Researcher: The target is a ParB/Sulfiredoxin domain-containing protein from the Parcubacteria group.

Target sequence: MPLDLSQFELVKPLTWEEVFEIWQSNEINEVHWEKYWKEKRFNSWYEWRKKYIEPIAALDKQWKLVKVVEPLKSVPNFHGGPYTGWDKNFYEGRDLPTFAEMKENPTAAGYLKNLPPETTILAWNTEIGVIVIEGMHRCAAITKASKDGVDLKFELYVAIADCSRSEIPDFREKK

Starting minibinder: PSEEELEEVYRLMNEFAAKNPVHFFELISLADAAEKMSDREFRALKKLLKRARSDPKARAEVQRLFRKAAEN

The two are predicted to dock like this:
């Protein structure tokens, strides 16, 4: 295989509103997230998520939809996002490791059971690679399936925008 | 360019990338550049991508454009 072929196909440009709708759709239909933000006394999904959504929207980036040609090969090389819980529990001192490098998240297997025939995640395209914004558990699950040699039948899309590593919002707690 | 024009150029870029080495970052970067091109630049890119199907000089030039877009 001497030629280095692209791992992604361009699908279409996206407006921010379309990206927001993808993010909302991914989370609003999940019963455990609704229970979670209601227990935390938020009035809506948006109120719960706005601390992540608003800084990303404010960057005013140029979004597009891409299809991942071989998700089981590509997703292990995506990087985890800058989220406190993932950093503390799974990154083991690494700065935004790939899903292949990070510690296995034991709850990821449950996400494979509910994986629809096609699914879309959100990510940054950066000089260090793809950094996931939304879809962390799905990426962890896909990576575990890849490591275990499990063949999954699904299509993966990414709503993606170019962003430098230094520009991306860092949602991790100081210390 | 219109959404329909961009989708056509995206198909041509995907076609090129299926047959020639294009890194993921290069693909996205040139797609971003195409959205911002003047009408003249955009039409030139589309013609170049079509010529790249059969013309080695055009293929080399498309490769150069991918590399240049990725440098920014």
């Amino acid at each position: 295989m001497p030629l280095d072929l692209s791992q992604f196909e361009l699908v279409k440009p996206l407006t921010w509103e379309e990206v927001f709708e993808i993010w909302q759709s991914n989370e609003i239909n999940e019963v455990h997230w609704e229970k979670y933000w209601k227990e935390k006394r938020f009035n809506s999904w948006y109120e719960w998520r706005k601390k992540y959504i608003e800084p990303i929207a404010a960057l005013d980036k140029q979004w597009k939809l891409v299809k991942v040609v071989e998700p089981l090969k590509s997703v292990p090389n995506f990087h985890g996002g800058p989220y406190t819980g993932w950093d503390k529990n799974f990154y083991e001192g690494r700065d935004l490791p790939t899903f292949a490098e990070m510690k296995e998240n034991p709850t990821a297997a449950g996400y494979l059971k509910n994986l629809p025939p096609e699914t879309t995640i959100l990510a940054w395209n950066t000089e260090i690679g793809v950094i996931v914004i939304e879809g962390m558990h799905r990426c962890a699950a896909i990576t575990k399936a890849s490591k275990d040699g499990v063949d999954l039948k699904f299509e993966l899309y990414v709503a993606i925008a170019d962003c430098s590593r230094s520009e991306i919002p860092d949602f991790r707690e100081k210390k | 360019p219109s959404e329909e024009e961009l989708e056509e150029v995206y198909r041509l870029m995907n076609e090129f990338a299926a047959k020639n080495p294009v890194h993921f970052f290069e693909l996205i970067s040139l797609a971003d550049a195409a959205e911002k091109m003047s009408d003249r630049e955009f039409r030139a890119l589309k013609k170049l991508l079509k010529r790249a199907r059969s013309d080695p000089k055009a293929r080399a030039e498309v490769q150069r454009l991918f590399r240049k877009a990725a440098e920014n």

Modeller: Every structure and every effect on binding here comes from computation, not experiment.

Researcher: Quick sanity check on p.Ala18Met + p.Phe24Trp: gain, loss or wash?

Modeller: A predicted loss. The edits enlarge side chains in binder helices 1 and 2. Neither this variant nor the starting design docks convincingly, so contacts cannot explain the difference.

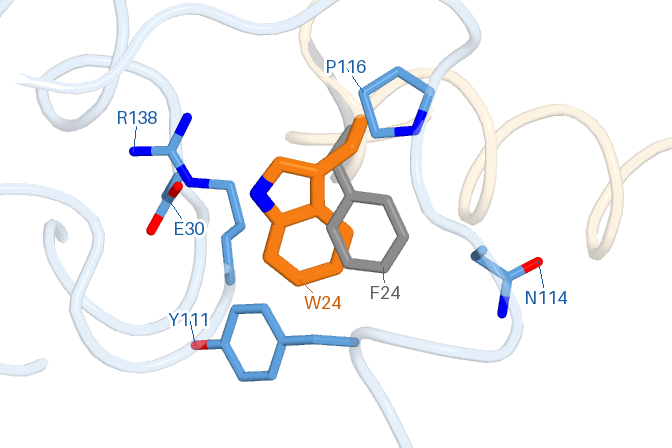
The p.Phe24Trp edit near target Tyr111, Asn114 and Pro116, with the old binder overlaid on the new pose (old side chain gray, new orange, target residues blue). The close-ups each come from a single predicted structure, whose polar contacts are dashed; the description keeps to bonds found in a majority of the models.

Researcher: So if I introduce p.Leu6Phe, does predicted binding go down?

Modeller: Yes, it drops. With an aromatic ring replacing leucine in helix 1, the binder's placement remains uncertain.

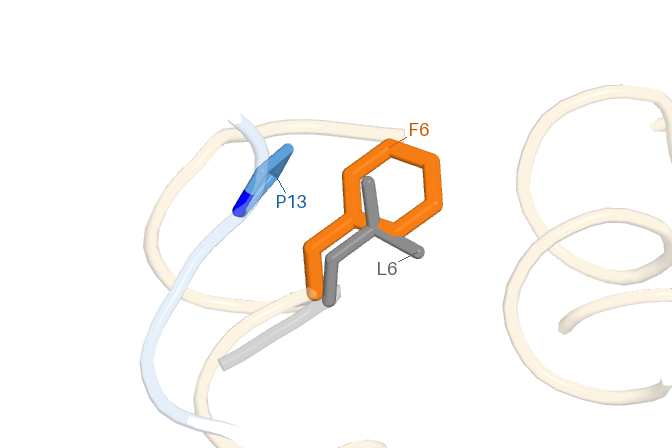
The p.Leu6Phe edit with target Pro13.

Researcher: I'm worried p.Phe25Glu might wreck binding. Should I be?

Modeller: Yes, binding is predicted to worsen. Helix 2 trades a hydrophobic ring for a negative charge, with no reliable interface to show why that hurts.

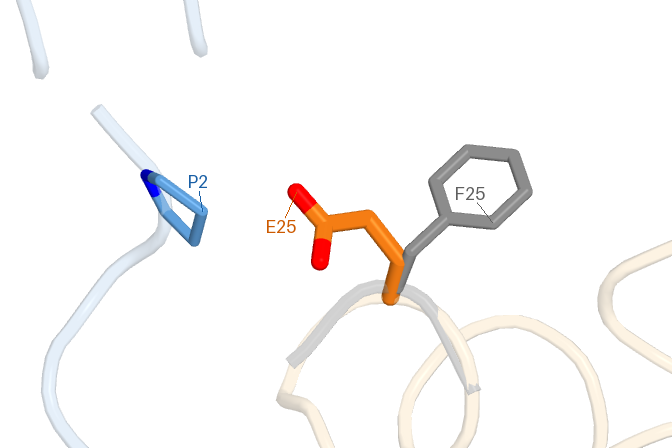
The p.Phe25Glu edit with target Pro2, the old binder overlaid on the new pose.

Researcher: Does the p.Tyr10His variant bind more tightly than the working design?

Modeller: No, modelled binding is weaker. Helix 1 gets a smaller, more polar ring, and docking stays unresolved. The starting sequence remains the working design.

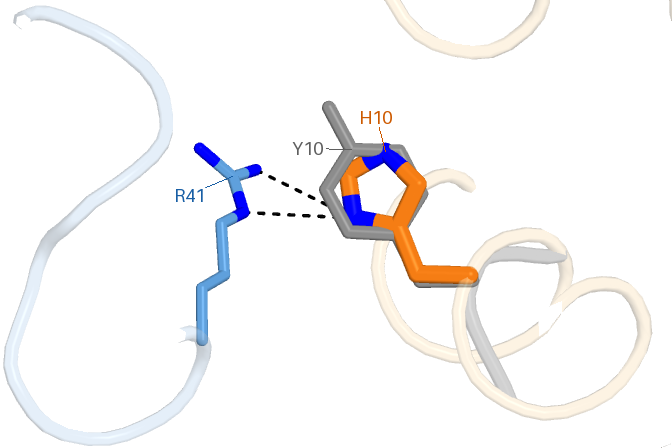
The p.Tyr10His edit with target Arg41, the old binder overlaid on the new pose.

Researcher: Is p.Glu3Lys + p.Asp32Asn a gain, loss or wash?

Modeller: A predicted gain, and both edits carry forward. A well-defined complex now appears. Lys3, in binder helix 1, rests against target Pro13 and forms a salt bridge with target Glu18. Asn32, in helix 2, hydrogen-bonds to target Lys64 and Asp162, and through its backbone to target Gln62. The original acids may have been repelled by Glu18 and Asp162, but neither edit can be credited alone.

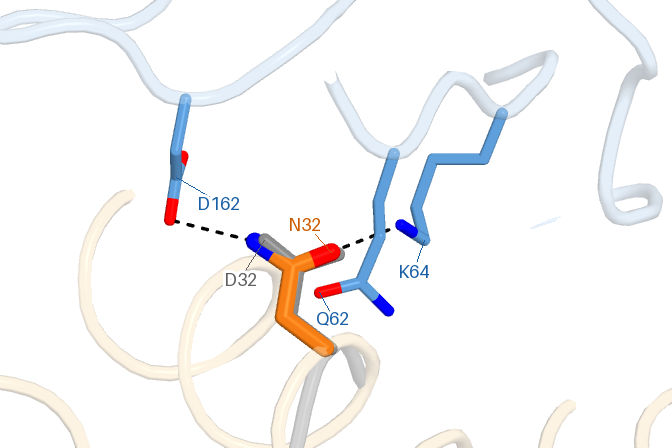
The p.Asp32Asn edit with target Gln62, Lys64 and Asp162.

Researcher: If I then introduce p.Asn32Gln, does binding go down?

Modeller: Yes, the predicted drop is large, and the docking becomes unreliable. Glutamine keeps the amide but adds a carbon, probably overshooting the spacing that lets asparagine bridge target Lys64 and Asp162.

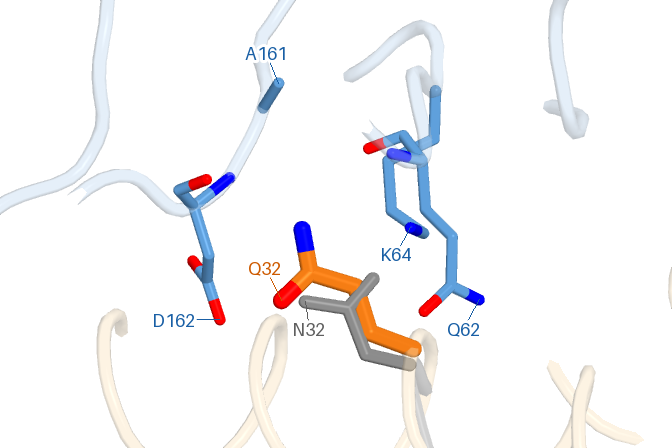
The p.Asn32Gln variant overlaid on the earlier pose, with target Gln62, Lys64 and Asp162.

Researcher: Should I worry that p.Ala17Asp + p.Glu35Arg might wreck binding?

Modeller: Yes, it is predicted to worsen sharply, leaving no clear binding mode. Ala17 in helix 1 only grazes target Leu5 and Ser6, while Glu35 in helix 2 hydrogen-bonds to target Gln62 and forms a salt bridge with Lys64. Arginine would face that lysine with a like charge, a plausible cause, though Asp17 may contribute.

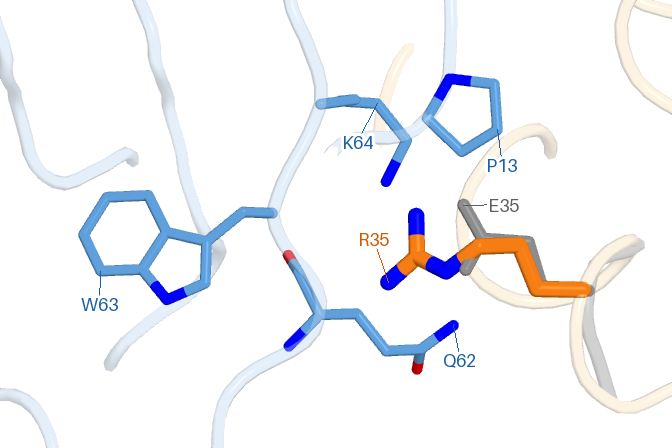
The p.Glu35Arg edit overlaid on the earlier pose, with target Gln62, Trp63 and Lys64.

Researcher: Does p.Ile28His bind more tightly than the working design?

Modeller: No, computed binding is weaker and the placement becomes doubtful. Ile28 in helix 2 leans against target Asp162. A flat, polar ring presumably fits that space less well than a branched hydrocarbon.

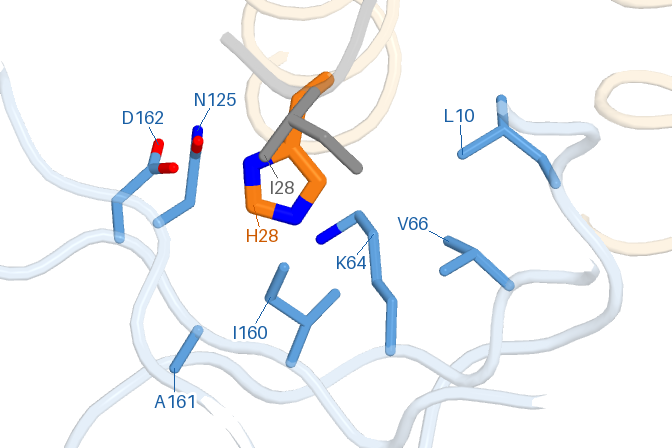
The p.Ile28His edit with target Asn125, Ile160 and Asp162.

Researcher: Quick check on p.Glu7Ile: gain, loss or wash?

Modeller: A large predicted gain, so it joins the working design. Both the old and new side chains in helix 1 lie against target Lys12, and binder Tyr10 gains a hydrogen bond to target Lys64. Glutamate makes no salt bridge here, so isoleucine may simply be a better partner for the lysine's hydrocarbon stem.

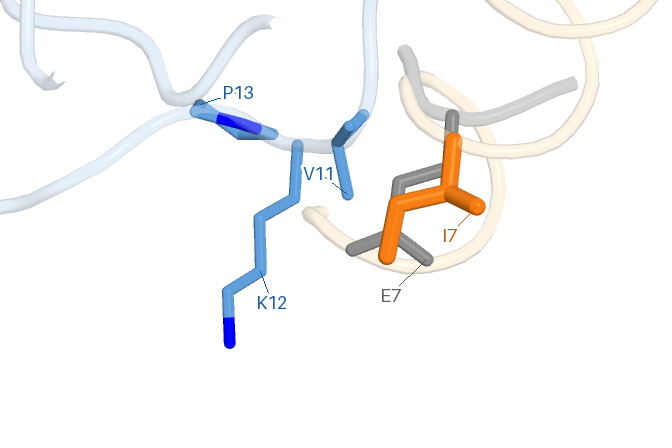
The p.Glu7Ile edit with target Val11, Lys12 and Pro13.

Researcher: With p.Pro21Glu, does binding go down?

Modeller: No, it holds about steady in the prediction, and the edit is not kept. In the loop between binder helices 1 and 2, proline brushes target Leu5, while glutamate makes fuller contact. Binder Lys3 also ends up near the like-charged target Lys12, which might offset any benefit.

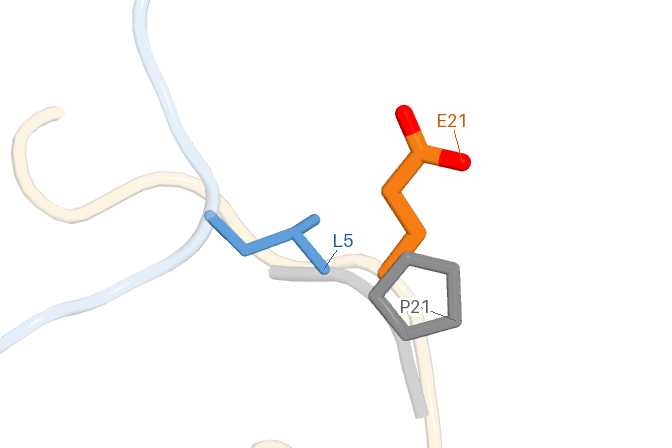
The p.Pro21Glu edit with target Leu5.

Researcher: I'm worried about p.Ala31Ile. Should I be?

Modeller: Yes, predicted binding is much worse, with no dependable docking. Ala31 in helix 2 nestles against target Leu10 and Lys64. There is probably room for a methyl group and little more.

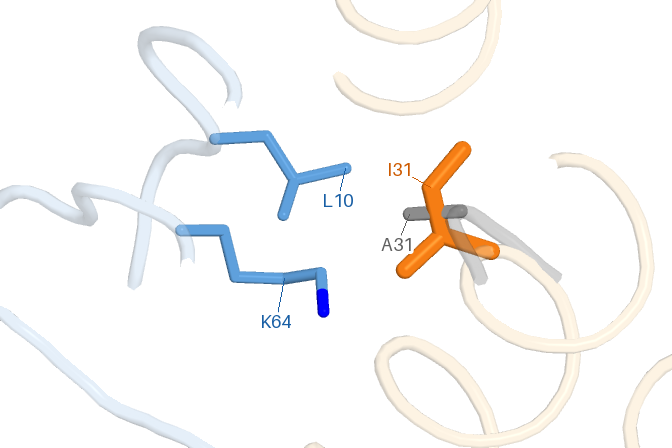
The p.Ala31Ile edit with target Leu10 and Lys64.

Researcher: Does p.Pro21Glu + p.Ser54Thr bind more tightly than the working design?

Modeller: No, modelled binding is essentially unchanged, so neither edit stays. Position 54 in helix 3 has no lasting target contact as serine or threonine. Glu21 has none this time either, suggesting its contact with target Leu5 is marginal.

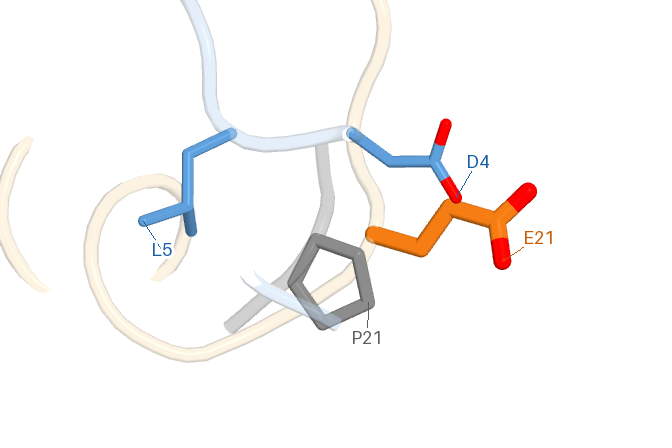
The p.Pro21Glu edit with target Asp4 and Leu5.

Researcher: And p.Val22Ala + p.Leu27Gln: gain, loss or wash?

Modeller: A predicted loss. The light contact at binder loop position 22 shifts from target Leu5 and Ser6 to Asp4 and Leu5. Gln27 in helix 2 still meets target Leu10, but a polar amide probably suits that hydrophobic neighbour less than leucine does. Either edit could be responsible.

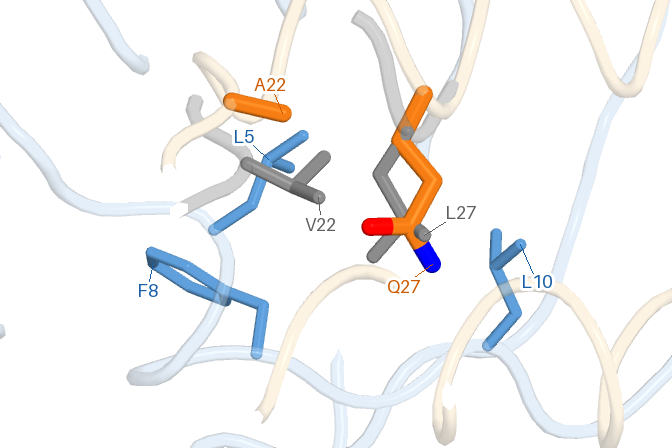
The p.Val22Ala + p.Leu27Gln edits with target Leu5, Phe8 and Leu10.

Researcher: If I introduce p.Leu6Phe + p.Tyr10Met, does binding go down?

Modeller: Yes, predicted binding falls steeply and the complex loses definition. In helix 1, Leu6 touches target Pro13, while Tyr10 spans target Leu10, Lys12, Pro13 and Lys64, hydrogen-bonding to the last. Methionine offers neither the broad ring nor the hydroxyl. Still, p.Leu6Phe alone also sets back the starting design, so the blame may be shared.

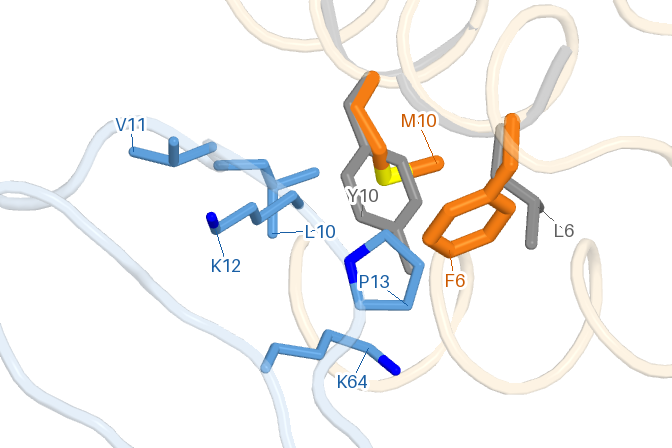
The p.Leu6Phe + p.Tyr10Met variant overlaid on the earlier pose, with target Leu10, Lys12, Pro13 and Lys64.

Researcher: Could p.Ala60Lys wreck binding?

Modeller: No, it seems to leave predicted binding alone, and it is not adopted. Neither residue at this helix 4 position engages the target, so the added charge has no apparent partner there.

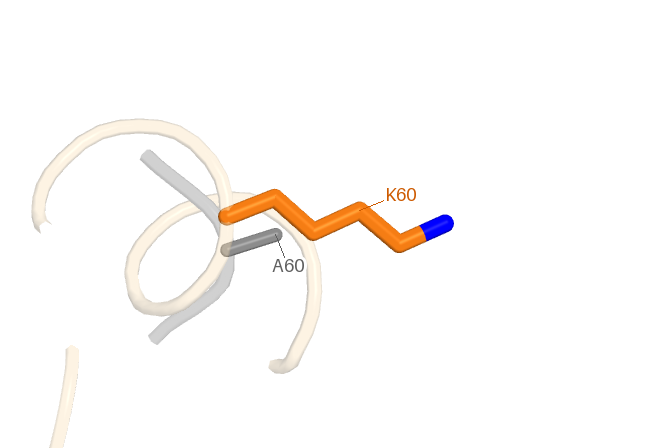
The p.Ala60Lys edit, with no target residue close enough to draw.

Researcher: Is p.Asn14Gly a tighter binder than the working design?

Modeller: No, it is predicted to be far weaker, with uncertain placement. Asn14 in helix 1 sits against target Glu9 and Leu10 and hydrogen-bonds to the backbone of Leu10, in a strand. Glycine removes that anchor and may also loosen the helix.

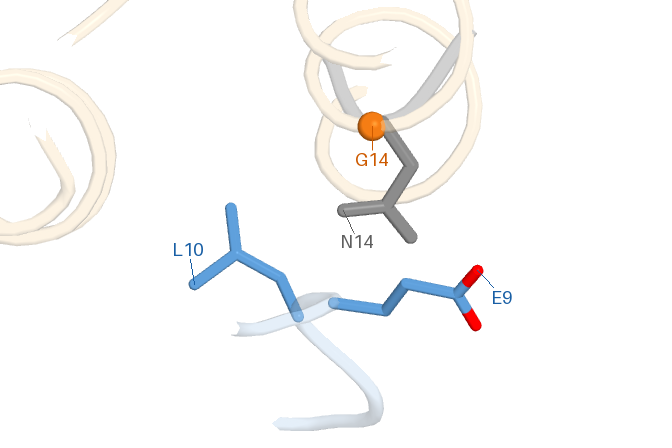
The p.Asn14Gly variant overlaid on the earlier pose, with target Glu9 and Leu10.

Researcher: Sanity check on p.Pro21Tyr: gain, loss or wash?

Modeller: A predicted loss. Tyrosine reaches from the binder loop to target Leu3 and Leu5, whereas proline only skims Leu5. The contacts don't explain the decline, but as with glutamate, touching more here brings no reward.

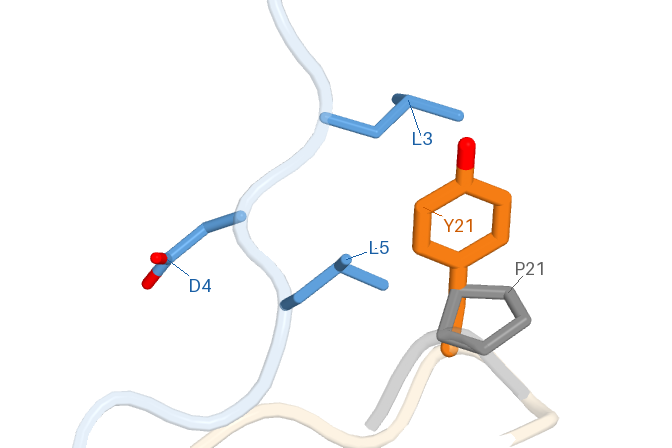
The p.Pro21Tyr edit with target Leu3, Asp4 and Leu5.

Researcher: So if I introduce p.Phe24Ala, does binding go down?

Modeller: No, predicted binding goes up, and the edit is kept. Phe24 in helix 2 contacts target Phe8, Asn125, Val130 and Ile160; alanine retains only Phe8. However, binder Leu27 and Ile28 now reach Phe8, and Ile28 also reaches Asn125. The ring may have been propping the helix away from the target.

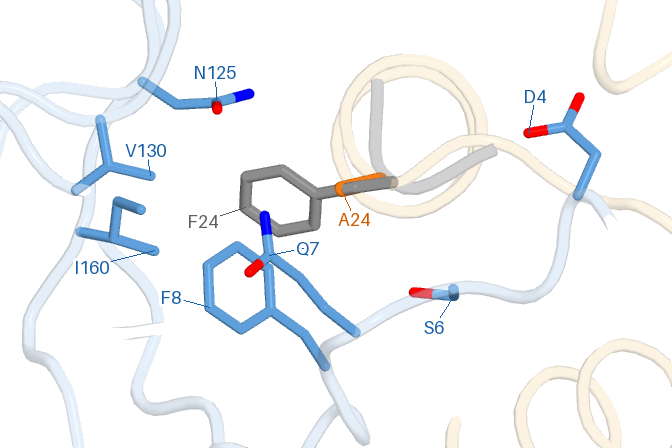
The p.Phe24Ala edit with target Phe8, Asn125, Val130 and Ile160.

Researcher: Which design comes out best overall?

Modeller: The one carrying p.Glu3Lys + p.Glu7Ile + p.Phe24Ala + p.Asp32Asn. It has a well-defined modelled interface and is predicted to bind far better than the start.

Final sequence: PSKEELIEVYRLMNEFAAKNPVHAFELISLANAAEKMSDREFRALKKLLKRARSDPKARAEVQRLFRKAAEN

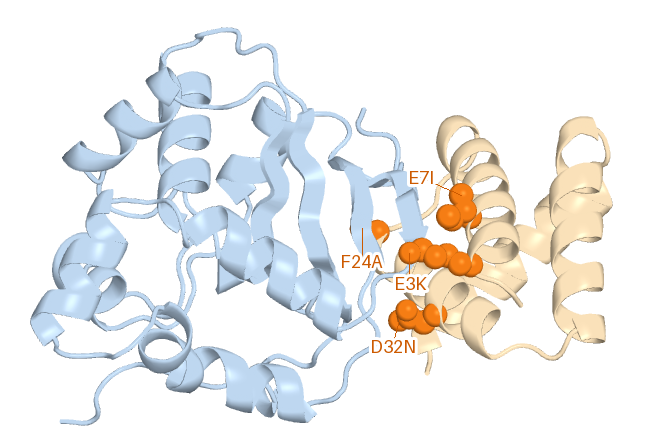
The final complex, with the target pale blue, the binder pale orange and side chains that differ from the start as orange spheres.

Researcher: What does this target want from a binder?

Modeller: The predictions favor two helices laid against its strands around Phe8 to Pro13, Lys64 and Ile160 to Asp162. On binder helix 1, they favor hydrophobic Ile7 against target Lys12, the ring and hydroxyl of Tyr10 beside target Lys64, and the amide of Asn14 on the target backbone. On helix 2, they favor small side chains at 24 and 31, with aliphatic Leu27 and Ile28 covering target Phe8 and its neighbours.

The favored polar contacts are Asn32 bridging target Lys64 and Asp162, Glu35 pairing with Lys64, and Lys3 pairing with target Glu18, though the evidence for Glu35 and Lys3 comes from paired edits. Binder Val22 adds backbone hydrogen bonds to target Asp4 and Ser6, while Ser29 and Lys36 hydrogen-bond to target Asp162 and Gln62, respectively.

The predictions argue against bulk at binder positions 24 and 31, a longer amide at 32, histidine at 28, glycine at 14, replacing Tyr10 and probably a positive charge at 35. The edits at 21, 54 and 60 offer no predicted gain.